# Antibody substitutions against a DUF2141 domain-containing protein from Asticcacaulis

An arginine on a loop of this Asticcacaulis DUF2141 domain-containing protein meets both chains of the starting antibody Fv. All structures and outcomes here are computed rather than measured, with each effect reflecting how a model rates the predicted interface.

Target sequence, possibly a single domain of the protein: MLSLAAAALMFAAQPGTVTVQFTSLTPDKGTVMVQLCEAAEFSTFTCRRRQGIAVKGNTVTATFDNIPAGRYAVTAFQDENNDGRLARNLMGVPTEPWAFSGKPEFLMGPPSFDSVAIDVPATGKSLSLKMQK

Starting Fv: VH: EVQLQQSGAELVKPGASVKLSCTASGFTLTSYNMHWVKQRPEQGLEWIGRIYPANGKTKYDPKFQGKATITADTSSNSAYLQLSSLTSEDTAVYYCSREVSFSYFDYWGQGTLVTVSA VL: DIQMTQSPSSLSASLGGKVTITCKASQDIRGDLAWYQHKPGKGPRLLIHYVKYLEPGIPSRFSGSGSGRDYSFSISNLEPEDIATYYCLQLLNGDTFGGGTKLEIK

Structure prediction before any mutation:
Amino acid sequence: MLSLAAAALMFAAQPGTVTVQFTSLTPDKGTVMVQLCEAAEFSTFTCRRRQGIAVKGNTVTATFDNIPAGRYAVTAFQDENNDGRLARNLMGVPTEPWAFSGKPEFLMGPPSFDSVAIDVPATGKSLSLKMQK
Amino acid sequence: EVQLQQSGAELVKPGASVKLSCTASGFTLTSYNMHWVKQRPEQGLEWIGRIYPANGKTKYDPKFQGKATITADTSSNSAYLQLSSLTSEDTAVYYCSREVSFSYFDYWGQGTLVTVSA
Amino acid sequence: DIQMTQSPSSLSASLGGKVTITCKASQDIRGDLAWYQHKPGKGPRLLIHYVKYLEPGIPSRFSGSGSGRDYSFSISNLEPEDIATYYCLQLLNGDTFGGGTKLEIK
Repeated sequence: MLSLAAAALMFAAQPGTVTVQFTSLTPDKGTVMVQLCEAAEFSTFTCRRRQGIAVKGNTVTATFDNIPAGRYAVTAFQDENNDGRLARNLMGVPTEPWAFSGKPEFLMGPPSFDSVAIDVPATGKSLSLKMQK
Repeated sequence: EVQLQQSGAELVKPGASVKLSCTASGFTLTSYNMHWVKQRPEQGLEWIGRIYPANGKTKYDPKFQGKATITADTSSNSAYLQLSSLTSEDTAVYYCSREVSFSYFDYWGQGTLVTVSA
Repeated sequence: DIQMTQSPSSLSASLGGKVTITCKASQDIRGDLAWYQHKPGKGPRLLIHYVKYLEPGIPSRFSGSGSGRDYSFSISNLEPEDIATYYCLQLLNGDTFGGGTKLEIK
């Protein structure tokens, strides 16, 4: 159980900070485009807190500083061809890895903020998201 | 506050070239696809092309291949549209805009009028 | 290349009334469609993204719907400030505007 404790400590929260680890990326390809969204901006999917992180290996960590306590959503995709857009197949389904915080539901189009929101305390938040295809 | 400020009106002769600028404030250009759109007098909007400033990757409407060149300078937080071999058909207002998630344009510049006159 | 056919090209309506504008794509665009308002002397203004989602600050009297190739945009309870030209834009591939609809209030 020592390895589980070490992994938990690696992602320990820090005040005013949101840290998100993304796993199951396509190795060494493209850029993870990540956003930390407030409720008012989520429906546009254009959030002021954005980062692009070049992929080395199959895991990337994004850190957002100066984050007040509140409710936020994390959105991300791996832009494998570096065109700034999420790739889709002929059926409109994403073909690049993607992730949302929370428990996204897609039955009625894009997920709602409430379905993907996380609570960020003043003490900070750390989370790990497995990219989906 | 997000703003896109475009360069001033241009009066140019046929056969010349012109380079229009679009400077962003309130956000860092690097993270957003930037688009250029043409509107001829009393005509609709025509998409010209886009650039992803992080790596300079572009895409153009086939109608504008060879006519338009889109570039970006992340150090000045600006995107540019160069139009070559100008003709009267290039007389138009040119807009820059910012792409958001799902490929929509949420902020636009005020437009730059280019007039091509002998 | 994806063609967008927007109808009508112009229309005239009364204050307080309702208008509907349509866009038809040459192929399925899977809801990658936005609606813009354009007034002379200003840059276009995004009203609705992804078929039906209103931008912050846009009144609920604006609405959008549709799927596949066929999309609609409506303004209810028309106000004088709604005098403008309206465009659809598909962004699935090649980014194509509809031909525009000039709205006048009589």

Antibody residues carry H: (heavy) or L: (light), and target residues have no prefix. Numbering runs sequentially along each chain and follows no antibody scheme. The arginine is R85, which starts out in salt bridges with H:E99 and L:D95.

## Round 1: H:N33->D

H:N33, in CDR-H1, hydrogen-bonds to the backbone of D83. Substituting aspartate is predicted to impair binding, so the starting design remains the running best. The variant cannot be placed reliably on the target. Aspartate keeps the shape but lacks the amide hydrogen-bond donor, and its charge probably sits poorly beside D83.

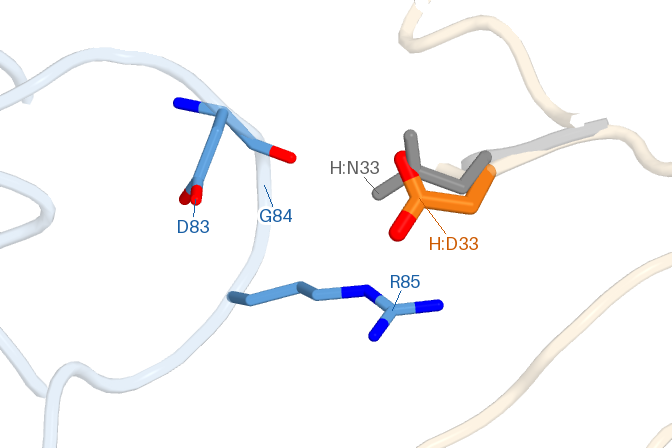
H:N33->D overlaid on the earlier pose near D83, G84 and R85, with the old side chain gray, the new one orange and target residues blue. Only one of the repeated predictions is pictured each time, with dashes for its possible hydrogen bonds; some don't hold up in repeat predictions, and the text doesn't count them.

## Round 2: H:S31->E and H:K57->H

The backbone of H:S31 in CDR-H1 hydrogen-bonds to the target's R50, while H:K57 in CDR-H2 bonds to the N81 backbone and rests against D83. The pair scores below the running best and is dropped. Its pose is uncertain. Losing a positive charge beside D83 could be costly, but neither substitution is tested alone.

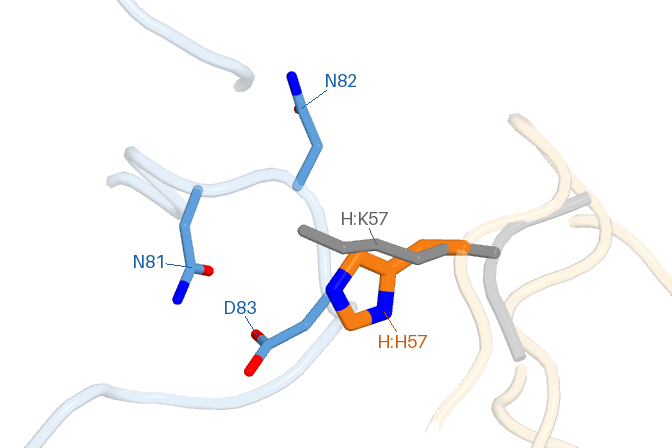
H:K57->H beside N81, N82 and D83.

## Round 3: H:Y32->F and L:R30->G

H:Y32 in CDR-H1 lies against the target's R50. L:R30 in CDR-L1 hydrogen-bonds to the backbone of N89 and L90 and lies along L90, M91 and G92. Together the substitutions are predicted to improve binding, and both enter the running best.

H:F32 keeps the R50 contact and also meets T46, whereas L:G30 only grazes M91. The less polar ring may fit better, or glycine may ease the light-chain loop against the target; their contributions cannot be separated.

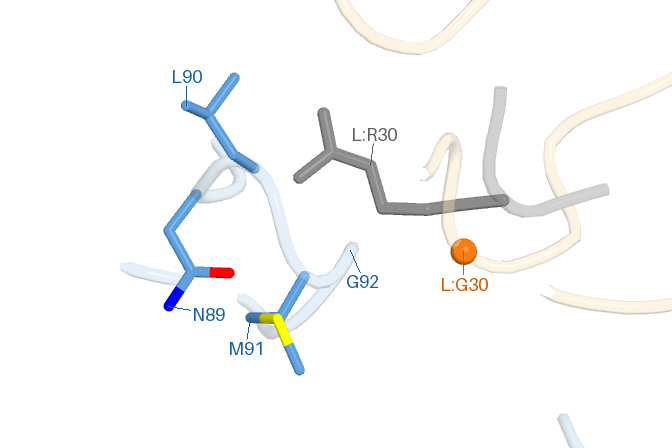
L:R30->G next to N89, L90, M91 and G92.

## Round 4: H:R50->S

H:R50 in CDR-H2 presses against R85, although both are positively charged. Serine scores below the running best and is not kept. No dependable pose emerges. The long arginine side chain may provide packing or structural support that outweighs the repulsion.

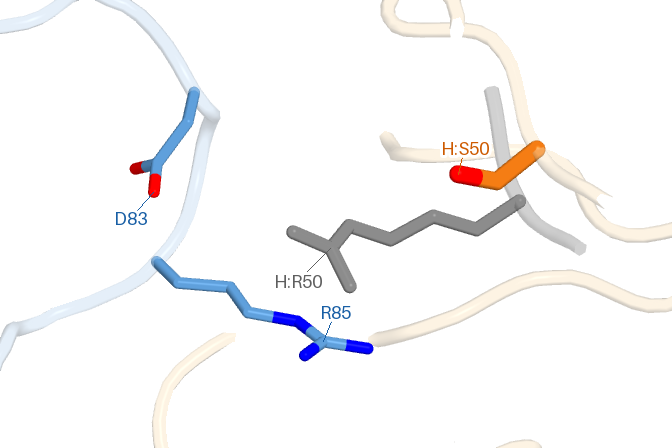
H:R50->S with D83 and R85.

## Round 5: H:Y104->R

In CDR-H3, H:Y104 hydrogen-bonds to the T44 backbone and contacts F45. Arginine scores about level with the running best, which keeps its tyrosine. H:R104 preserves the hydrogen bond and shifts its packing to T44, suggesting that either long donor side chain can serve here.

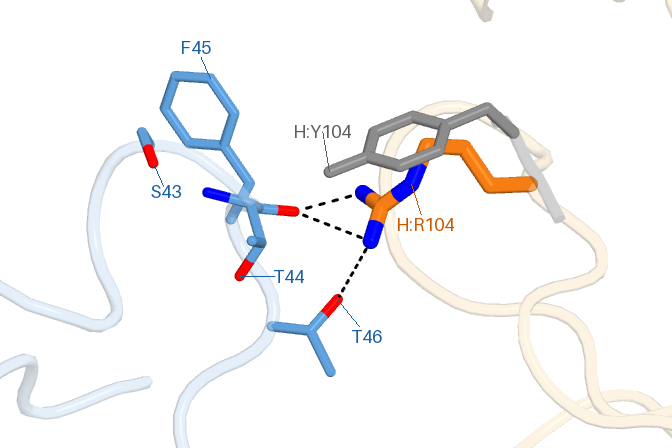
H:Y104->R alongside S43, T44, F45 and T46.

## Round 6: H:N55->Y

H:N55 in CDR-H2 forms a hydrogen bond with the N82 backbone. With tyrosine, predicted binding is essentially unchanged, and asparagine stays. H:Y55 leans on N82 and hydrogen-bonds to T31, apparently an even trade.

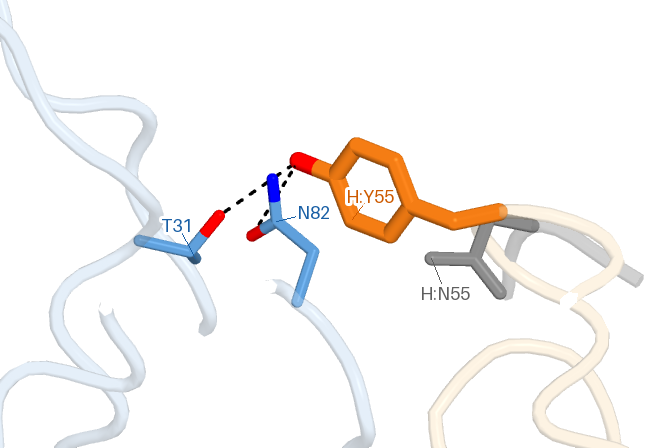
H:N55->Y near T31 and N82.

## Round 7: H:N33->Q

In the running best, H:N33 hydrogen-bonds to the backbone of D83 and G84. Glutamine is predicted to impair binding severely and is discarded. The model finds no trustworthy placement for this variant. Since glutamine retains the amide but adds a methylene, the site probably needs asparagine's short reach as well as the donor that aspartate lacks.

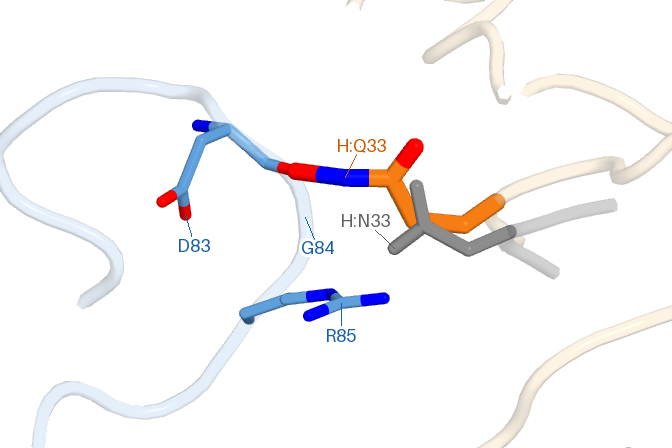
H:N33->Q with D83, G84 and R85.

## Round 8: L:D28->G

L:D28 in CDR-L1 makes only glancing contact with L90. Glycine scores above the running best and is carried forward. Its contact with L90 is just as faint, so the contacts do not explain the gain. Removing a charge near a hydrophobic residue, or freeing the loop backbone, might help.

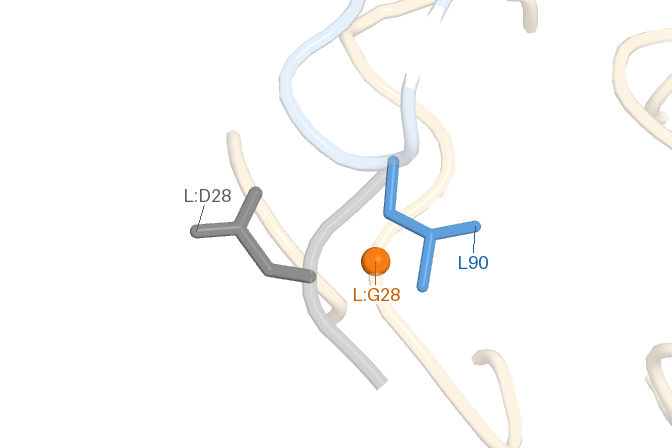
L:D28->G beside L90.

## Round 9: L:D95->N

L:D95 in CDR-L3 forms a salt bridge with R85. The neutral amide makes little difference to predicted binding, and the running best retains aspartate. L:N95 has no consistent target contact. Elsewhere, L:Y50 gains contact with G109, and L:G30 loses a backbone-to-backbone hydrogen bond with L90. The salt bridge seems to add little overall, perhaps because H:E99 can also pair with R85.

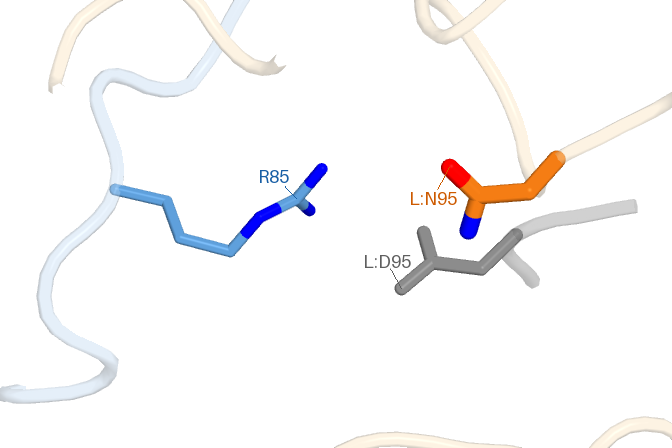
L:D95->N near R85.

## Round 10: H:N33->G and L:H49->F

H:N33 bonds to the D83 backbone, and the framework residue L:H49 sits against F45. This combination scores far below the running best, and neither substitution is kept. The pose is too uncertain to assign contacts. Loss of the asparagine amide is a plausible cause, given rounds 1 and 7, but L:F49 may also contribute.

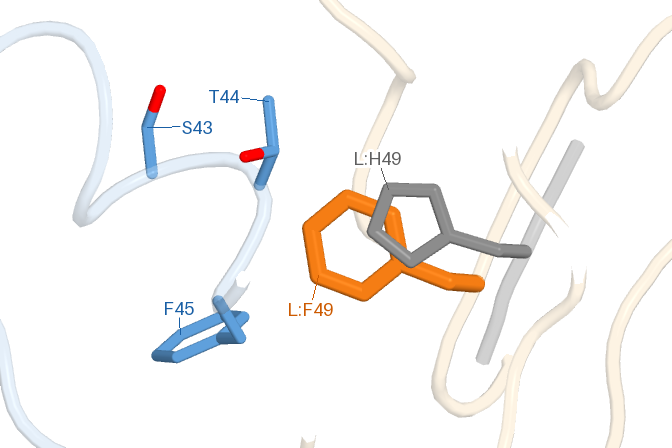
L:H49->F next to S43, T44 and F45.

## Round 11: H:S31->L

H:S31 hydrogen-bonds to the target's R50 through both backbone and side chain. Leucine is predicted to improve binding and joins the running best. It preserves the backbone bond and packs against M33 and Q51. Covering this strand surface with a nonpolar side chain probably repays the loss of the hydroxyl, a role less suited to the glutamate of round 2.

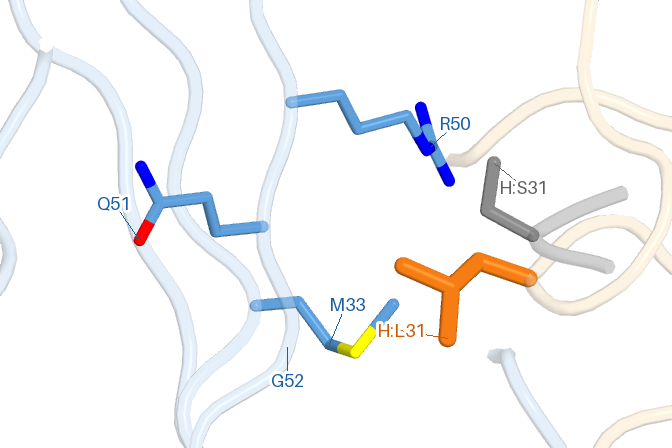
H:S31->L among the target's M33, R50, Q51 and G52.

## Round 12: L:V51->A

L:V51 in CDR-L2 has no lasting contact with the target. Alanine scores roughly the same as the running best, so valine remains. L:A51 does not engage the target either, which likely explains the indifference.

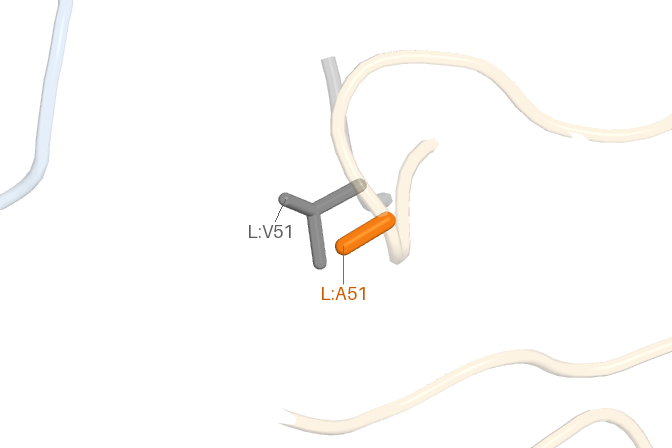
L:V51->A, with no target residue close enough to draw.

## Round 13: L:G30->L

L:G30 lightly brushes L90, M91 and G92. Placing leucine here is predicted to impair binding, and glycine stays. L:L30 does pack against M91, but L:Q27 and L:L92 lose contact with L90, and H:S103 loses its hydrogen bond to R88. The added bulk may push this target loop away from its other partners, which would also fit the result of removing arginine in round 3.

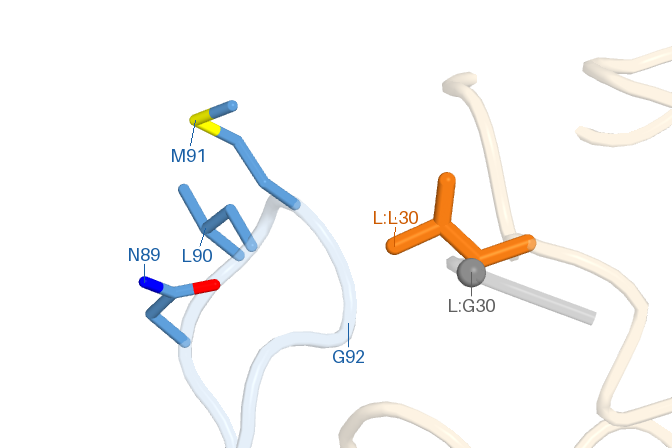
L:G30->L alongside N89, L90, M91 and G92.

## Round 14: L:Y53->F

L:Y53 in CDR-L2 just reaches P110. Removing its hydroxyl leaves predicted binding about where it is, and the running best keeps tyrosine. L:F53 makes no persistent target contact, so the position seems to contribute little in this design.

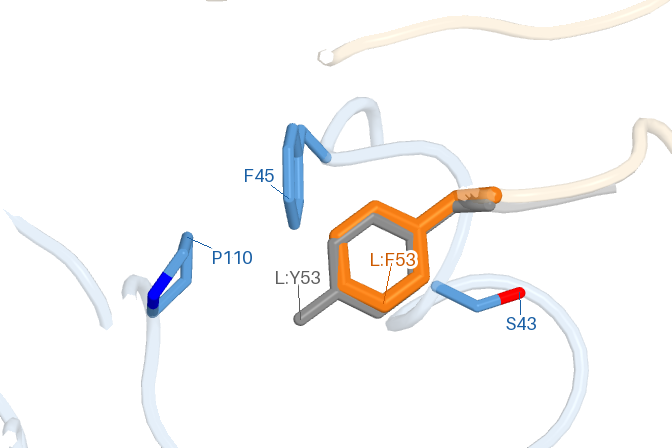
L:Y53->F with S43, F45 and P110.

## Round 15: H:V100->P

H:V100 in CDR-H3 rests on T46. The proline variant scores above the running best and replaces it. H:P100 still meets T46, while H:S101 and H:F102 now reach F77 and H:S101 hydrogen-bonds to the G84 backbone. Hydrogen bonds are lost between the H:L31 backbone and the target's R50, H:S103 and R88, and H:Y104 and T44. Proline restricts the backbone and may hold the loop in a shape whose packing outweighs those losses.

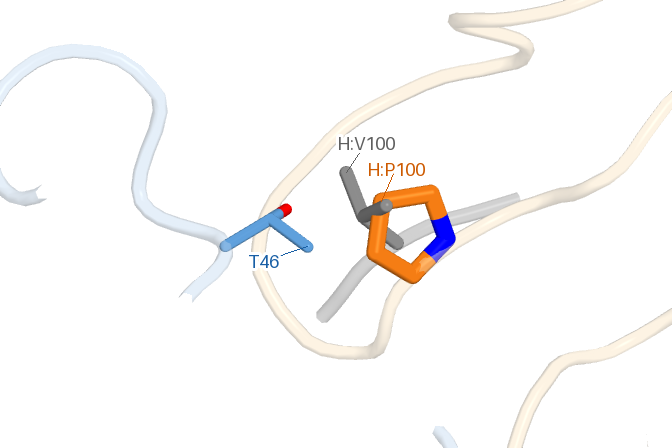
H:V100->P beside T46.

## Round 16: L:E55->L

L:E55 in CDR-L2 has no stable target contact. Leucine is predicted to improve binding and is adopted. Both L:L55 and L:H49 now pack against T44, while L:Y50 loses a hydrogen bond to R88. A nonpolar side chain probably settles beside the threonine more readily than a carboxylate, which is costly to strip of water.

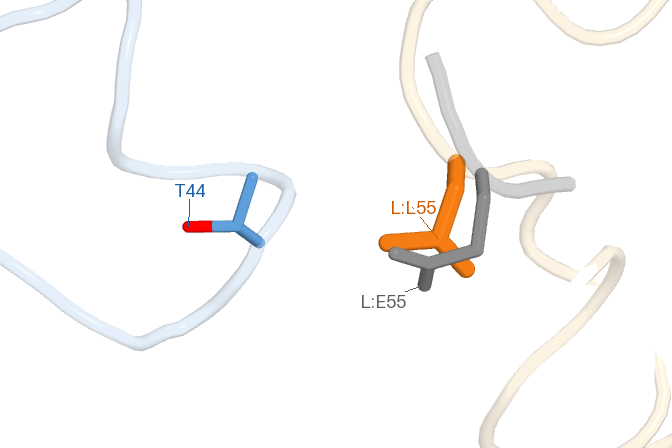
L:E55->L next to T44.

## The final design

The overall best carries H:S31->L, H:Y32->F, H:V100->P, L:D28->G, L:R30->G and L:E55->L. It scores far above the starting design, and its interface is predicted with confidence.

Final Fv: VH: EVQLQQSGAELVKPGASVKLSCTASGFTLTLFNMHWVKQRPEQGLEWIGRIYPANGKTKYDPKFQGKATITADTSSNSAYLQLSSLTSEDTAVYYCSREPSFSYFDYWGQGTLVTVSA VL: DIQMTQSPSSLSASLGGKVTITCKASQGIGGDLAWYQHKPGKGPRLLIHYVKYLLPGIPSRFSGSGSGRDYSFSISNLEPEDIATYYCLQLLNGDTFGGGTKLEIK

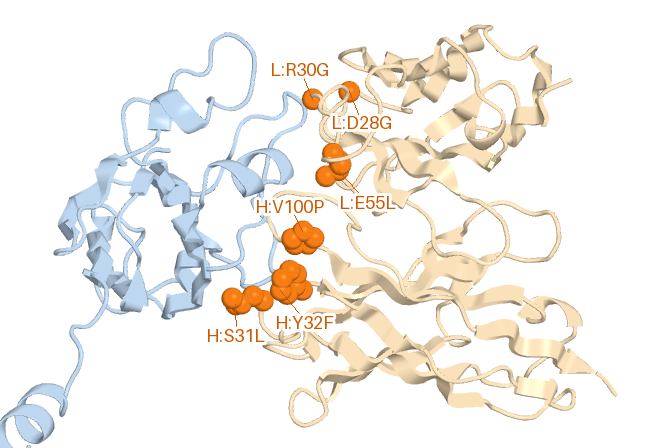
The whole final complex, with the target pale blue, the binder pale orange and side chains that differ from the start as orange spheres.

## What this target wants from a binder

The predictions favor a precise polar fit to the loop from N82 to R85. H:N33 supplies a short, neutral amide, H:Y52 lies along the loop, and H:R50 and H:E99 meet R85. The charge on L:D95 appears dispensable.

Around this center, they favor nonpolar packing: leucine at H:31 against M33 and Q51, leucine at L:55 against T44, and proline at H:100, with the aromatic H:F102 contacting F45, F77 and L86. Near L90, glycine is preferred at L:28 and L:30.

The computed results argue against changing the length or charge of H:N33, trimming H:R50 to serine, or filling L:30 with leucine. An added contact or a removed repulsion is best judged by what happens to the rest of the modelled interface.